# Tuning a minibinder against a fimbrial adhesion domain

The target is a fimbrial-type adhesion domain-containing protein from Rhodanobacteraceae.

Target sequence: MTIPAGQLAQWNVDMTSGTNPVEIFKISNIKFVIPTCTAAVDPTVVTLSAVSATVFTGAGKTAGQQPFQVQLNCISGANLSITLSTTSGFGAKTLGVISNTTGTGYATRVGIQILKQDGITPVTFDTAISEGATQNGTMNLPFFAQYYQTSNGTVAVGQVSATATYTLTYN

Starting minibinder, 70 residues: DPSEETINLYIIAYISEDGKAKYKPKIYKDKDGNTHRAIYVYDKDGKLLLEVIHKKIGNSFYVVFEKEYN

Structure prediction before any mutation:
Amino acid sequence: MTIPAGQLAQWNVDMTSGTNPVEIFKISNIKFVIPTCTAAVDPTVVTLSAVSATVFTGAGKTAGQQPFQVQLNCISGANLSITLSTTSGFGAKTLGVISNTTGTGYATRVGIQILKQDGITPVTFDTAISEGATQNGTMNLPFFAQYYQTSNGTVAVGQVSATATYTLTYN
Amino acid sequence: DPSEETINLYIIAYISEDGKAKYKPKIYKDKDGNTHRAIYVYDKDGKLLLEVIHKKIGNSFYVVFEKEYN
């Protein structure tokens, strides 16, 4: 005794909906071209110029602001949003501050802050930023990065290394 | 059906006593797609002293090449 494929698809329809399983199967075989973006540059690398430790005179001090872009190749027809986060850890989540790596050779009391395209407004991590309609071809999303002093006290010299992430969503 | 894609973005920076760059990092992918980090260390006169190349395995970087210069 074999159960017809239609009844297995209707299982969720006899057990699921009233739709014809053959028609559902035919619809699922339709290929859609959905407007999306891919990273045009992967990985994106931002290299800040060195700054002197002496510029950091207290928590919240910033220095070394530098523009960068998230570069994408897109297909028009959707509204793009970008959400930034970090795998290095939040120095200040609502101020777009990424913690530095801890250890020998790494600077202390300093992280990296990401700003929106105005160079003033911090990015809030895990919060989608609307970037407007996708365009066919290259789309460049501008941001800034800078040093940010995360706590009072003497900033030690050394490397600052941070990994941000971004995720693209569409509607 | 497009899936949500999470992409890495690396920020490399340096804090020094006098603001001069003593490190010049570079991140790149090799022919097999493996991520590397090259760090170049210079003295105050711009002479190259040390080259260290790391390979990323998982979320960590491991030294795969190191050269000292006289």
């Amino acid at each position: 005794m074999t159960i017809p494929a239609g009844q297995l698809a209707q299982w969720n329809v006899d057990m699921t909906s009233g739709t014809n399983p053959v028609e559902i199967f035919k619809i699922s075989n339709i290929k859609f071209v959905i407007p999306t973006c891919t990273a045009a540059v992967d990985p994106t690398v931002v290299t800040l110029s060195a700054v002197s430790a002496t510029v950091f005179t207290g928590a919240g001090k910033t220095a070394g602001q530098q523009p960068f872009q998230v570069q994408l190749n897109c297909i028009s027809g959707a509204n793009l949003s970008i959400t930034l986060s970090t795998t290095s850890g939040f120095g200040a989540k609502t101020l777009g501050v990424i913690s530095n790596t801890t250890g020998t050779g790494y600077a202390t009391r300093v992280g990296i802050q990401i700003l929106k395209q105005d160079g003033i407004t911090p990015v809030t991590f895990d919060t989608a930023i609307s970037e407007g309609a996708t365009q066919n071809g290259t789309m460049n999303l501008p941001f800034f990065a800078q040093y940010y002093q995360t706590s009072n006290g003497t900033v030690a010299v050394g490397q600052v290394s941070a990994t941000a992430t971004y995720t693209l969503t569409y509607n | 059906d497009p899936s949500e894609e999470t992409i890495n973005l690396y920020i490399i920076a340096y804090i020094s006593e006098d603001g001069k760059a003593k490190y010049k990092p570079k991140i790149y992918k090799d022919k097999d797609g493996n991520t590397h980090r090259a760090i170049y260390v210079y003295d105050k006169d711009g002479k190259l002293l040390l080259e260290v190349i790391h390979k990323k395995i998982g979320n960590s970087f491991y030294v795969v090449f190191e050269k000292e210069y006289n």

The site lies between two stretches of the target, roughly Thr44 to Ala53 and Gly158 to Tyr170. The binder's first strand runs between them, forming backbone hydrogen bonds with both and meeting hydrophobic target residues such as Leu48, Phe68 and Ile112.

Every structure and binding outcome here comes from computation, and nothing has been measured. Each trial makes one mutation in the parent sequence, meaning the best design so far, and only improvements carry forward.

## Trial 1: Y14W

Problem: What does a larger aromatic ring do at Tyr14, in the binder's first strand?

Solution: Y14W leaves predicted affinity about the same. Tryptophan touches the target's Ala50, Gly158 and Gln159 just as tyrosine does, and the backbone keeps its hydrogen bonds to Val51 and Tyr147. New contacts earlier in the strand bring no clear benefit.

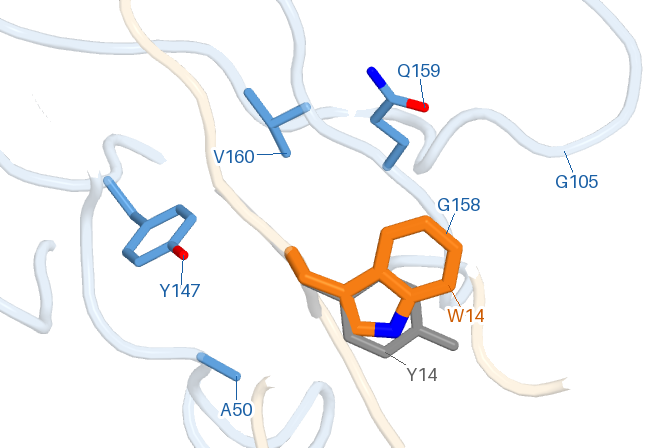
Y14W near Ala50, Gly158 and Gln159, with the old side chain gray, the new one orange and target residues blue. Here and below, any dashes link polar atoms that lie close in one sampled model; the text counts only contacts that most of the models share.

## Trial 2: Y10P

Problem: How does the same strand respond to proline in place of Tyr10?

Solution: The Y10P variant is predicted to bind more tightly and becomes the parent sequence. Proline has no backbone NH to donate, and the hydrogen bond to target Thr44 disappears, along with contacts to Pro43 and Thr163. The bond to Val46 survives.

Meanwhile, binder Tyr23 gains contacts with target Thr47 and Leu48. Proline may hold the backbone in a shape that seats the rest of the binder better.

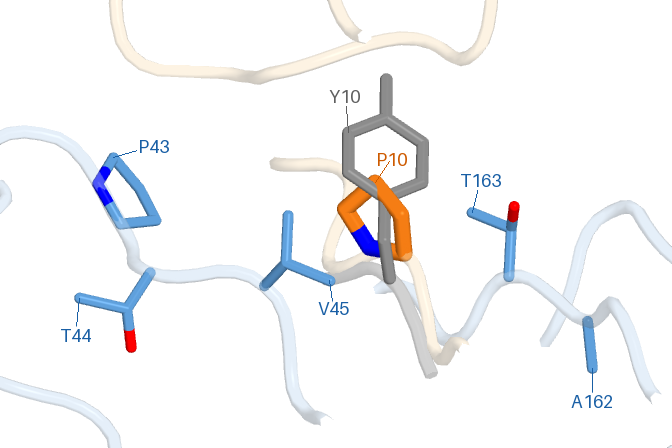
Y10P beside target Pro43, Thr44, Val45 and Thr163.

## Trial 3: R37T

Problem: What happens when Arg37, in the binder's third strand, becomes a short, neutral threonine?

Solution: Computed binding goes up sharply with R37T, which carries forward. Both side chains rest against target Val45, while elsewhere binder Ile15 gains contact with target Val110 and the binder's N-terminus reaches Thr169 and Tyr170. Threonine favors strands and may suit a nonpolar neighbor better than a long, charged arginine, though the local contact alone does not explain so large a gain.

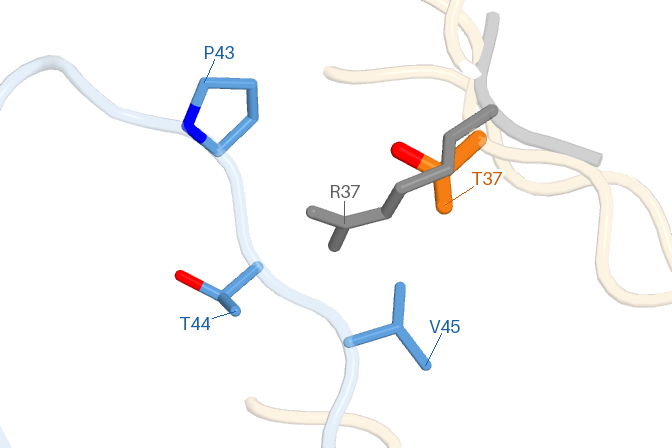
R37T beside target Pro43, Thr44 and Val45.

## Trial 4: E68F

Problem: What comes of exchanging Glu68, in the binder's fifth strand, for phenylalanine?

Solution: E68F makes a better predicted binder and joins the parent sequence. Glutamate contacts only Gly105 on the target, whereas phenylalanine also reaches Tyr106 and Gln159. A flat, nonpolar ring probably covers this patch better than a carboxylate that prefers water, outweighing some contacts lost elsewhere.

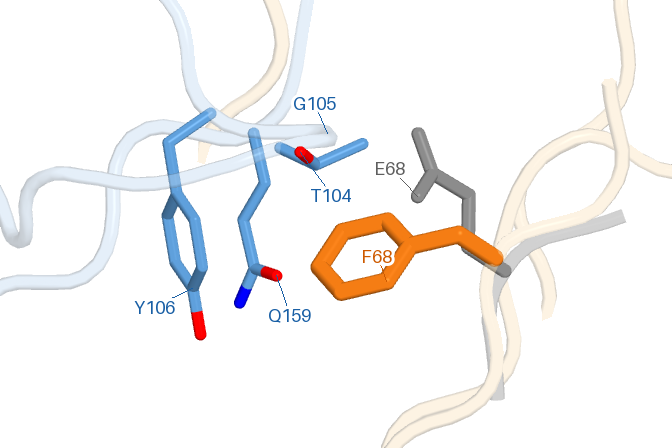
E68F with target Gly105, Tyr106 and Gln159.

## Trial 5: D18H

Problem: Does it matter if Asp18, in the loop after the binder's first strand, becomes histidine?

Solution: Predicted affinity is far lower with D18H. Aspartate only grazes target Ser52, yet the variant cannot be placed reliably on the target. The contacts do not explain this, although aspartate may help shape the binder's own loop.

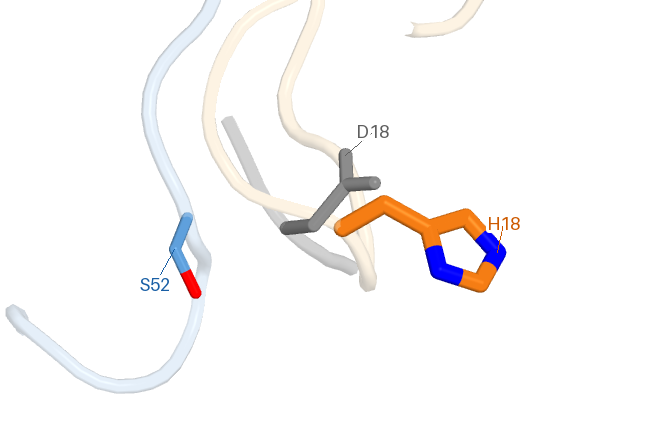
D18H near target Ser52.

## Trial 6: E17K

Problem: What does reversing the charge do next door, at binder Glu17?

Solution: E17K leaves computed binding essentially level. The contact with target Val157 goes, but the hydrogen bond to Ser52 stays. That bond uses the binder's backbone, which may be why either charge is tolerated.

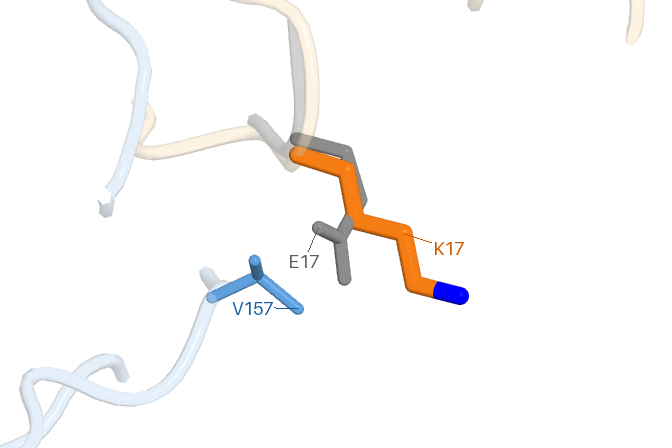
E17K near target Val157.

## Trial 7: A13W

Problem: What if the small Ala13 in the binder's first strand grows into tryptophan?

Solution: The A13W variant is a far poorer predicted binder. Alanine nestles against target Leu48 and Tyr147 while its backbone pairs with Val160. With tryptophan, no dependable arrangement of the complex emerges, suggesting that the space is too tight for a double ring.

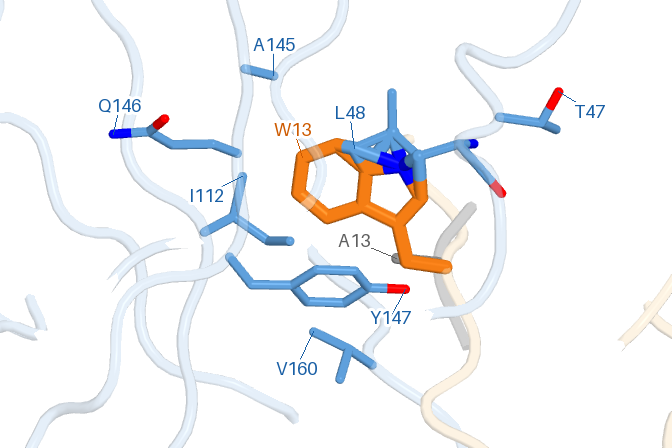
A13W among target Leu48, Ile112, Tyr147 and Val160.

## Trial 8: I7M

Problem: How does methionine compare with Ile7 at the start of that binder strand?

Solution: Computed binding goes down with I7M. Both residues lie against target Tyr166 and hydrogen-bond to its backbone, so the contacts offer no explanation. Isoleucine branches close to the backbone and may steady the strand better than flexible methionine.

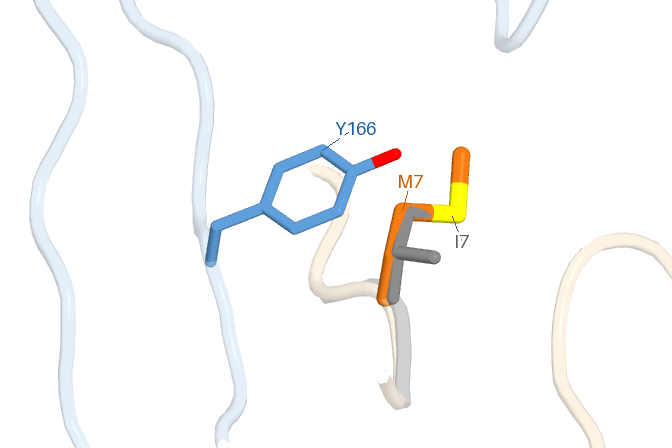
I7M beside target Tyr166.

## Trial 9: Y23W

Problem: What is the effect of tryptophan at Tyr23, in the binder's second strand?

Solution: The Y23W variant is predicted to bind much more weakly. Tyrosine lies along target Thr47, Leu48 and Ser49. Tryptophan preserves a hydrogen bond to the Leu48 backbone but fits closely only against Thr47. Its larger ring may be a poor match for this stretch of loop.

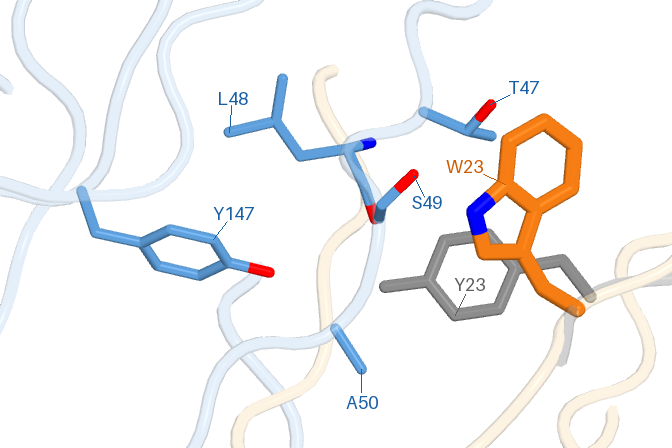
Y23W alongside target Thr47, Leu48 and Ser49.

## Trial 10: Y23I

Problem: And what does isoleucine do at the same binder position?

Solution: Predicted affinity is higher with Y23I, so it enters the parent sequence. Isoleucine gives up both the packing and the hydrogen bond with target Leu48 but keeps Thr47 and Ser49. Binder Pro10 and Ile12 also gain contacts with target Val45 and Ser161, respectively.

A compact side chain may let the first strand settle more closely. Binder Tyr14 also regains a backbone bond to target Val51, but that happens with Y23W too, so it cannot explain the gain alone.

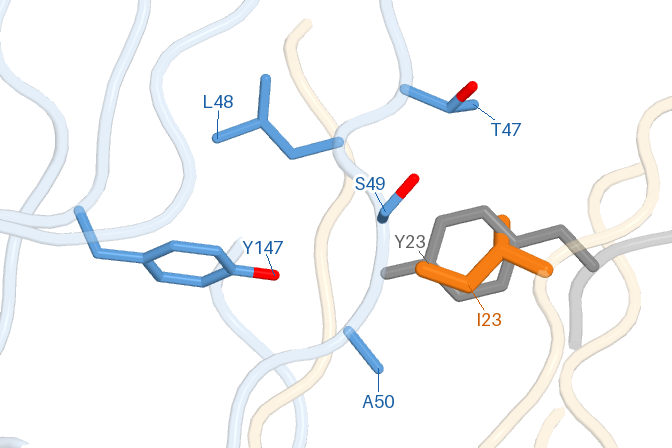
Y23I alongside target Thr47, Leu48 and Ser49.

## Trial 11: A13L

Problem: How does a medium-sized hydrophobic residue, leucine, fare at binder Ala13?

Solution: Computed binding drops steeply with A13L. Leucine keeps alanine's contacts and adds packing against target Ile112 and Val160, but neighboring binder Ile12 loses its backbone hydrogen bond to target Leu48. The added bulk probably wedges the chains apart, showing that more contact need not mean a better fit.

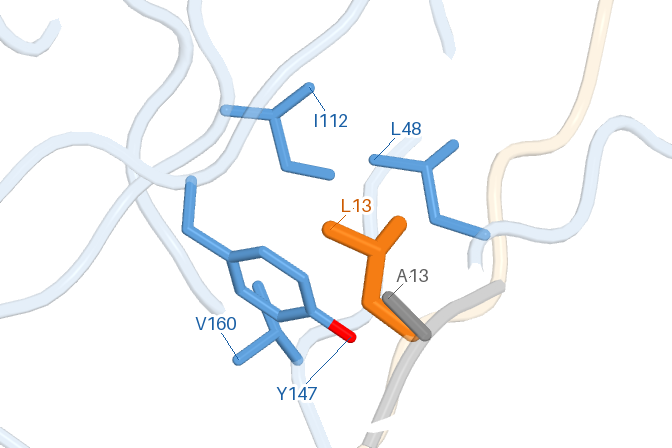
A13L among target Leu48, Ile112, Tyr147 and Val160.

## Trial 12: E4H

Problem: What follows when Glu4, in the binder's N-terminal loop, becomes histidine?

Solution: E4H makes no clear difference to predicted affinity. Glutamate brushes target Thr167, and histidine brushes both Thr167 and Leu168. Neither seems engaged enough to contribute much.

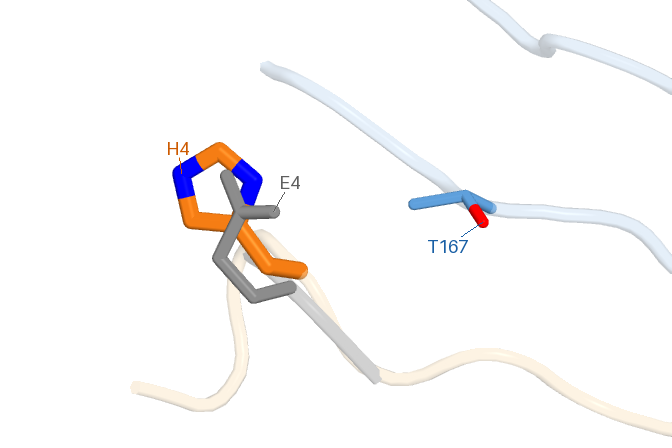
E4H near target Thr167.

## Trial 13: E4Q

Problem: What about glutamine, which keeps the shape of binder Glu4 without its charge?

Solution: The E4Q variant is predicted to bind about as tightly as the parent sequence. Glutamine only skims target Thr167 and Leu168. Binder Leu9 and Ile27 gain contacts with target Thr44 and Pro43, respectively, to no evident effect.

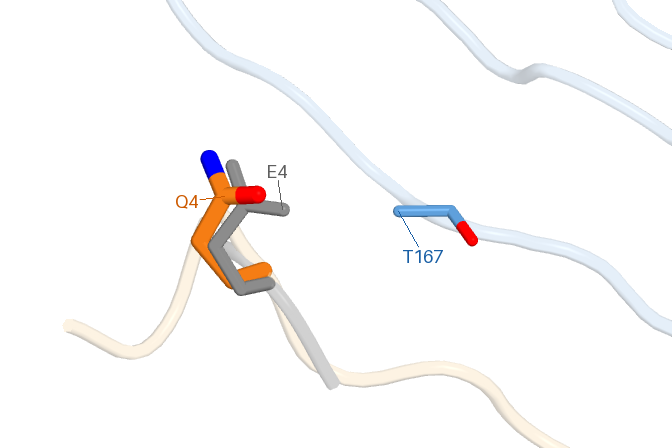
E4Q near target Thr167.

## Trial 14: Y14W

Problem: Does tryptophan at binder position 14 behave differently now that the parent sequence has changed?

Solution: Y14W again leaves computed binding about where it was. Either ring lies against target Gly158 and Gln159, and the hydrogen bonds to Val51 and Tyr147 persist. Binder Ile15 loses touch with target Val155 at no apparent cost.

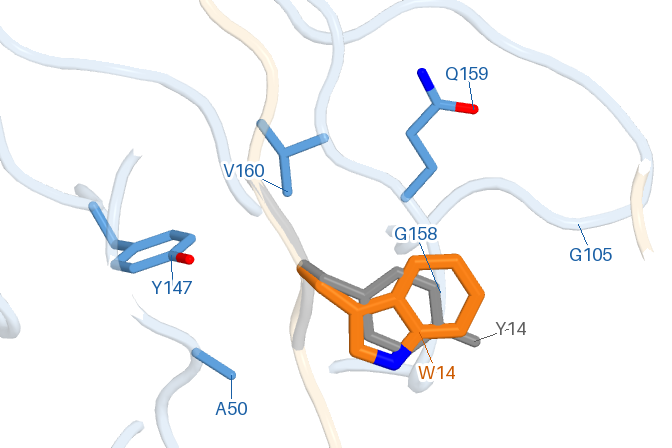
Y14W with target Tyr147, Gly158 and Gln159.

## Trial 15: E4N

Problem: What does a shorter amide, asparagine, do in place of binder Glu4?

Solution: Predicted affinity holds steady with E4N. Like histidine and glutamine, asparagine keeps a glancing contact with target Thr167 and adds one with Leu168. Together, these variants suggest that the negative charge here is dispensable.

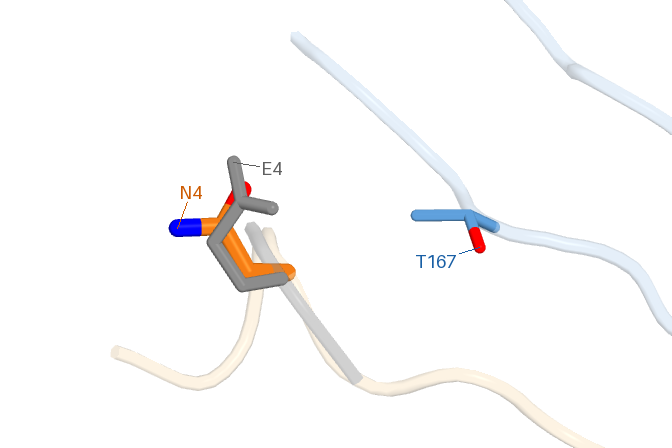
E4N near target Thr167.

## Trial 16: A13E

Problem: How does the interface respond to glutamate at binder Ala13?

Solution: A13E gives a much poorer predicted binder, with no reliable placement on the target. In the parent's arrangement, glutamate would push a charge into the largely nonpolar space by target Leu48 and Tyr147. Crowding and the cost of stripping water from that charge probably both contribute.

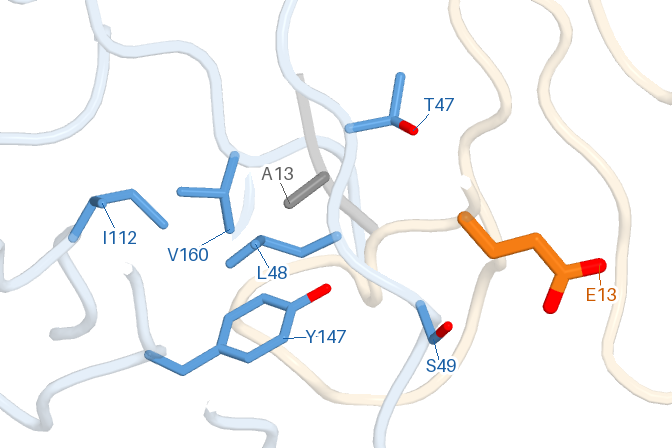
A13E laid onto the parent's pose, among target Leu48, Ile112, Tyr147 and Val160.

## Trial 17: I12V

Problem: What happens when Ile12, in the binder's first strand, is trimmed to valine?

Solution: The I12V variant is a comparable predicted binder. Side-chain contacts with target Val45 and Ser161 vanish, while the backbone bonds to Val46 and Leu48 remain. This position seems to contribute mainly through strand pairing, which valine also supports.

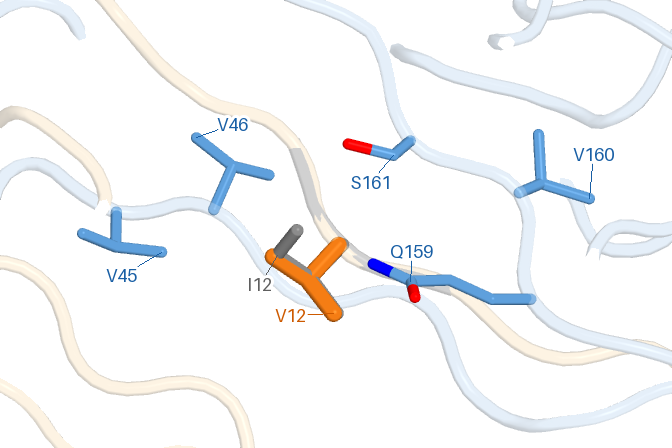
I12V with target Val45, Val46 and Ser161.

## Trial 18: S3T

Problem: What does an extra methyl group do at Ser3, near the binder's N-terminus?

Solution: Computed binding is about unchanged by S3T. Serine rests against target Tyr170, whereas threonine makes only faint contact with Leu168 and Tyr170. Binder Glu4 picks up target Thr169, suggesting that this end can rearrange at little cost.

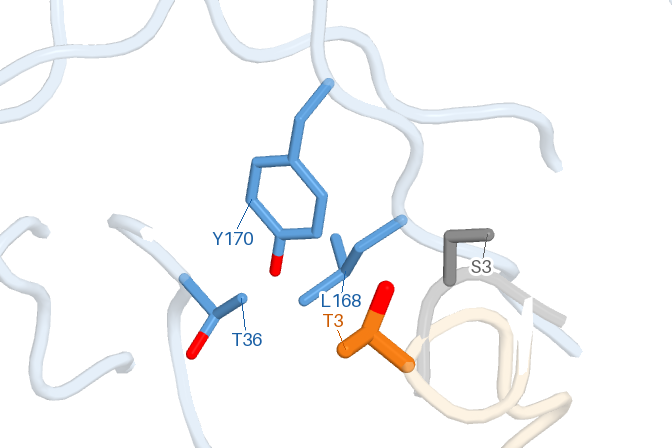
S3T near target Leu168 and Tyr170.

## The final design: Y10P, Y23I, R37T and E68F

The best design of the series is the one from trial 10. It carries these four mutations and is predicted to bind far more tightly than the start.

Final sequence: DPSEETINLPIIAYISEDGKAKIKPKIYKDKDGNTHTAIYVYDKDGKLLLEVIHKKIGNSFYVVFEKFYN

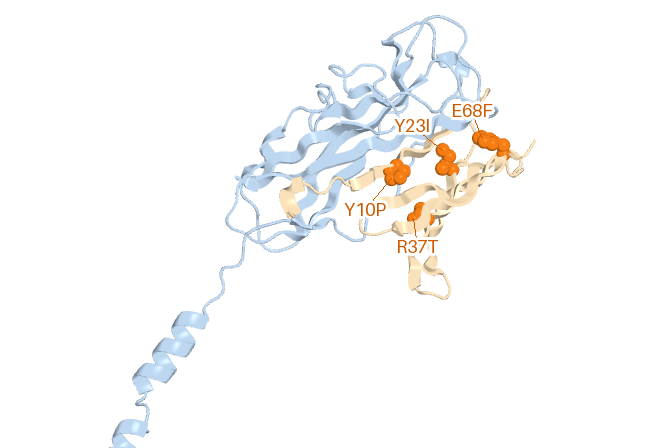
The final complex, with the target pale blue, the binder pale orange and side chains that differ from the start as orange spheres.

## What this target wants from a binder

The predictions favor a binder strand that pairs with the target's backbone on both sides and presents hydrophobic residues at alternating positions. Binder Ile7 meets target Tyr166, where it is preferred to methionine. Binder Leu9, Ile11 and Ile15 reach target Phe68, Ile112 and Phe56, respectively, though no trial varies them. Position 13 is best kept as small as alanine, and proline is favored over tyrosine at position 10.

Around that strand, the predictions favor compact, branched side chains facing the target's Val45 to Ser49 loop: Ile23 and Thr37, the latter hydrogen-bonding to target Thr44 in the final model. They also favor phenylalanine at binder position 68, against target Gly105, Tyr106 and Gln159. Binder positions 3, 4, 12, 14 and 17 tolerate the substitutions tried.

The changes to avoid, given their large predicted costs, are bulk or charge at binder position 13, tryptophan at 23, and histidine in place of Asp18, a residue that appears to matter despite hardly meeting the target.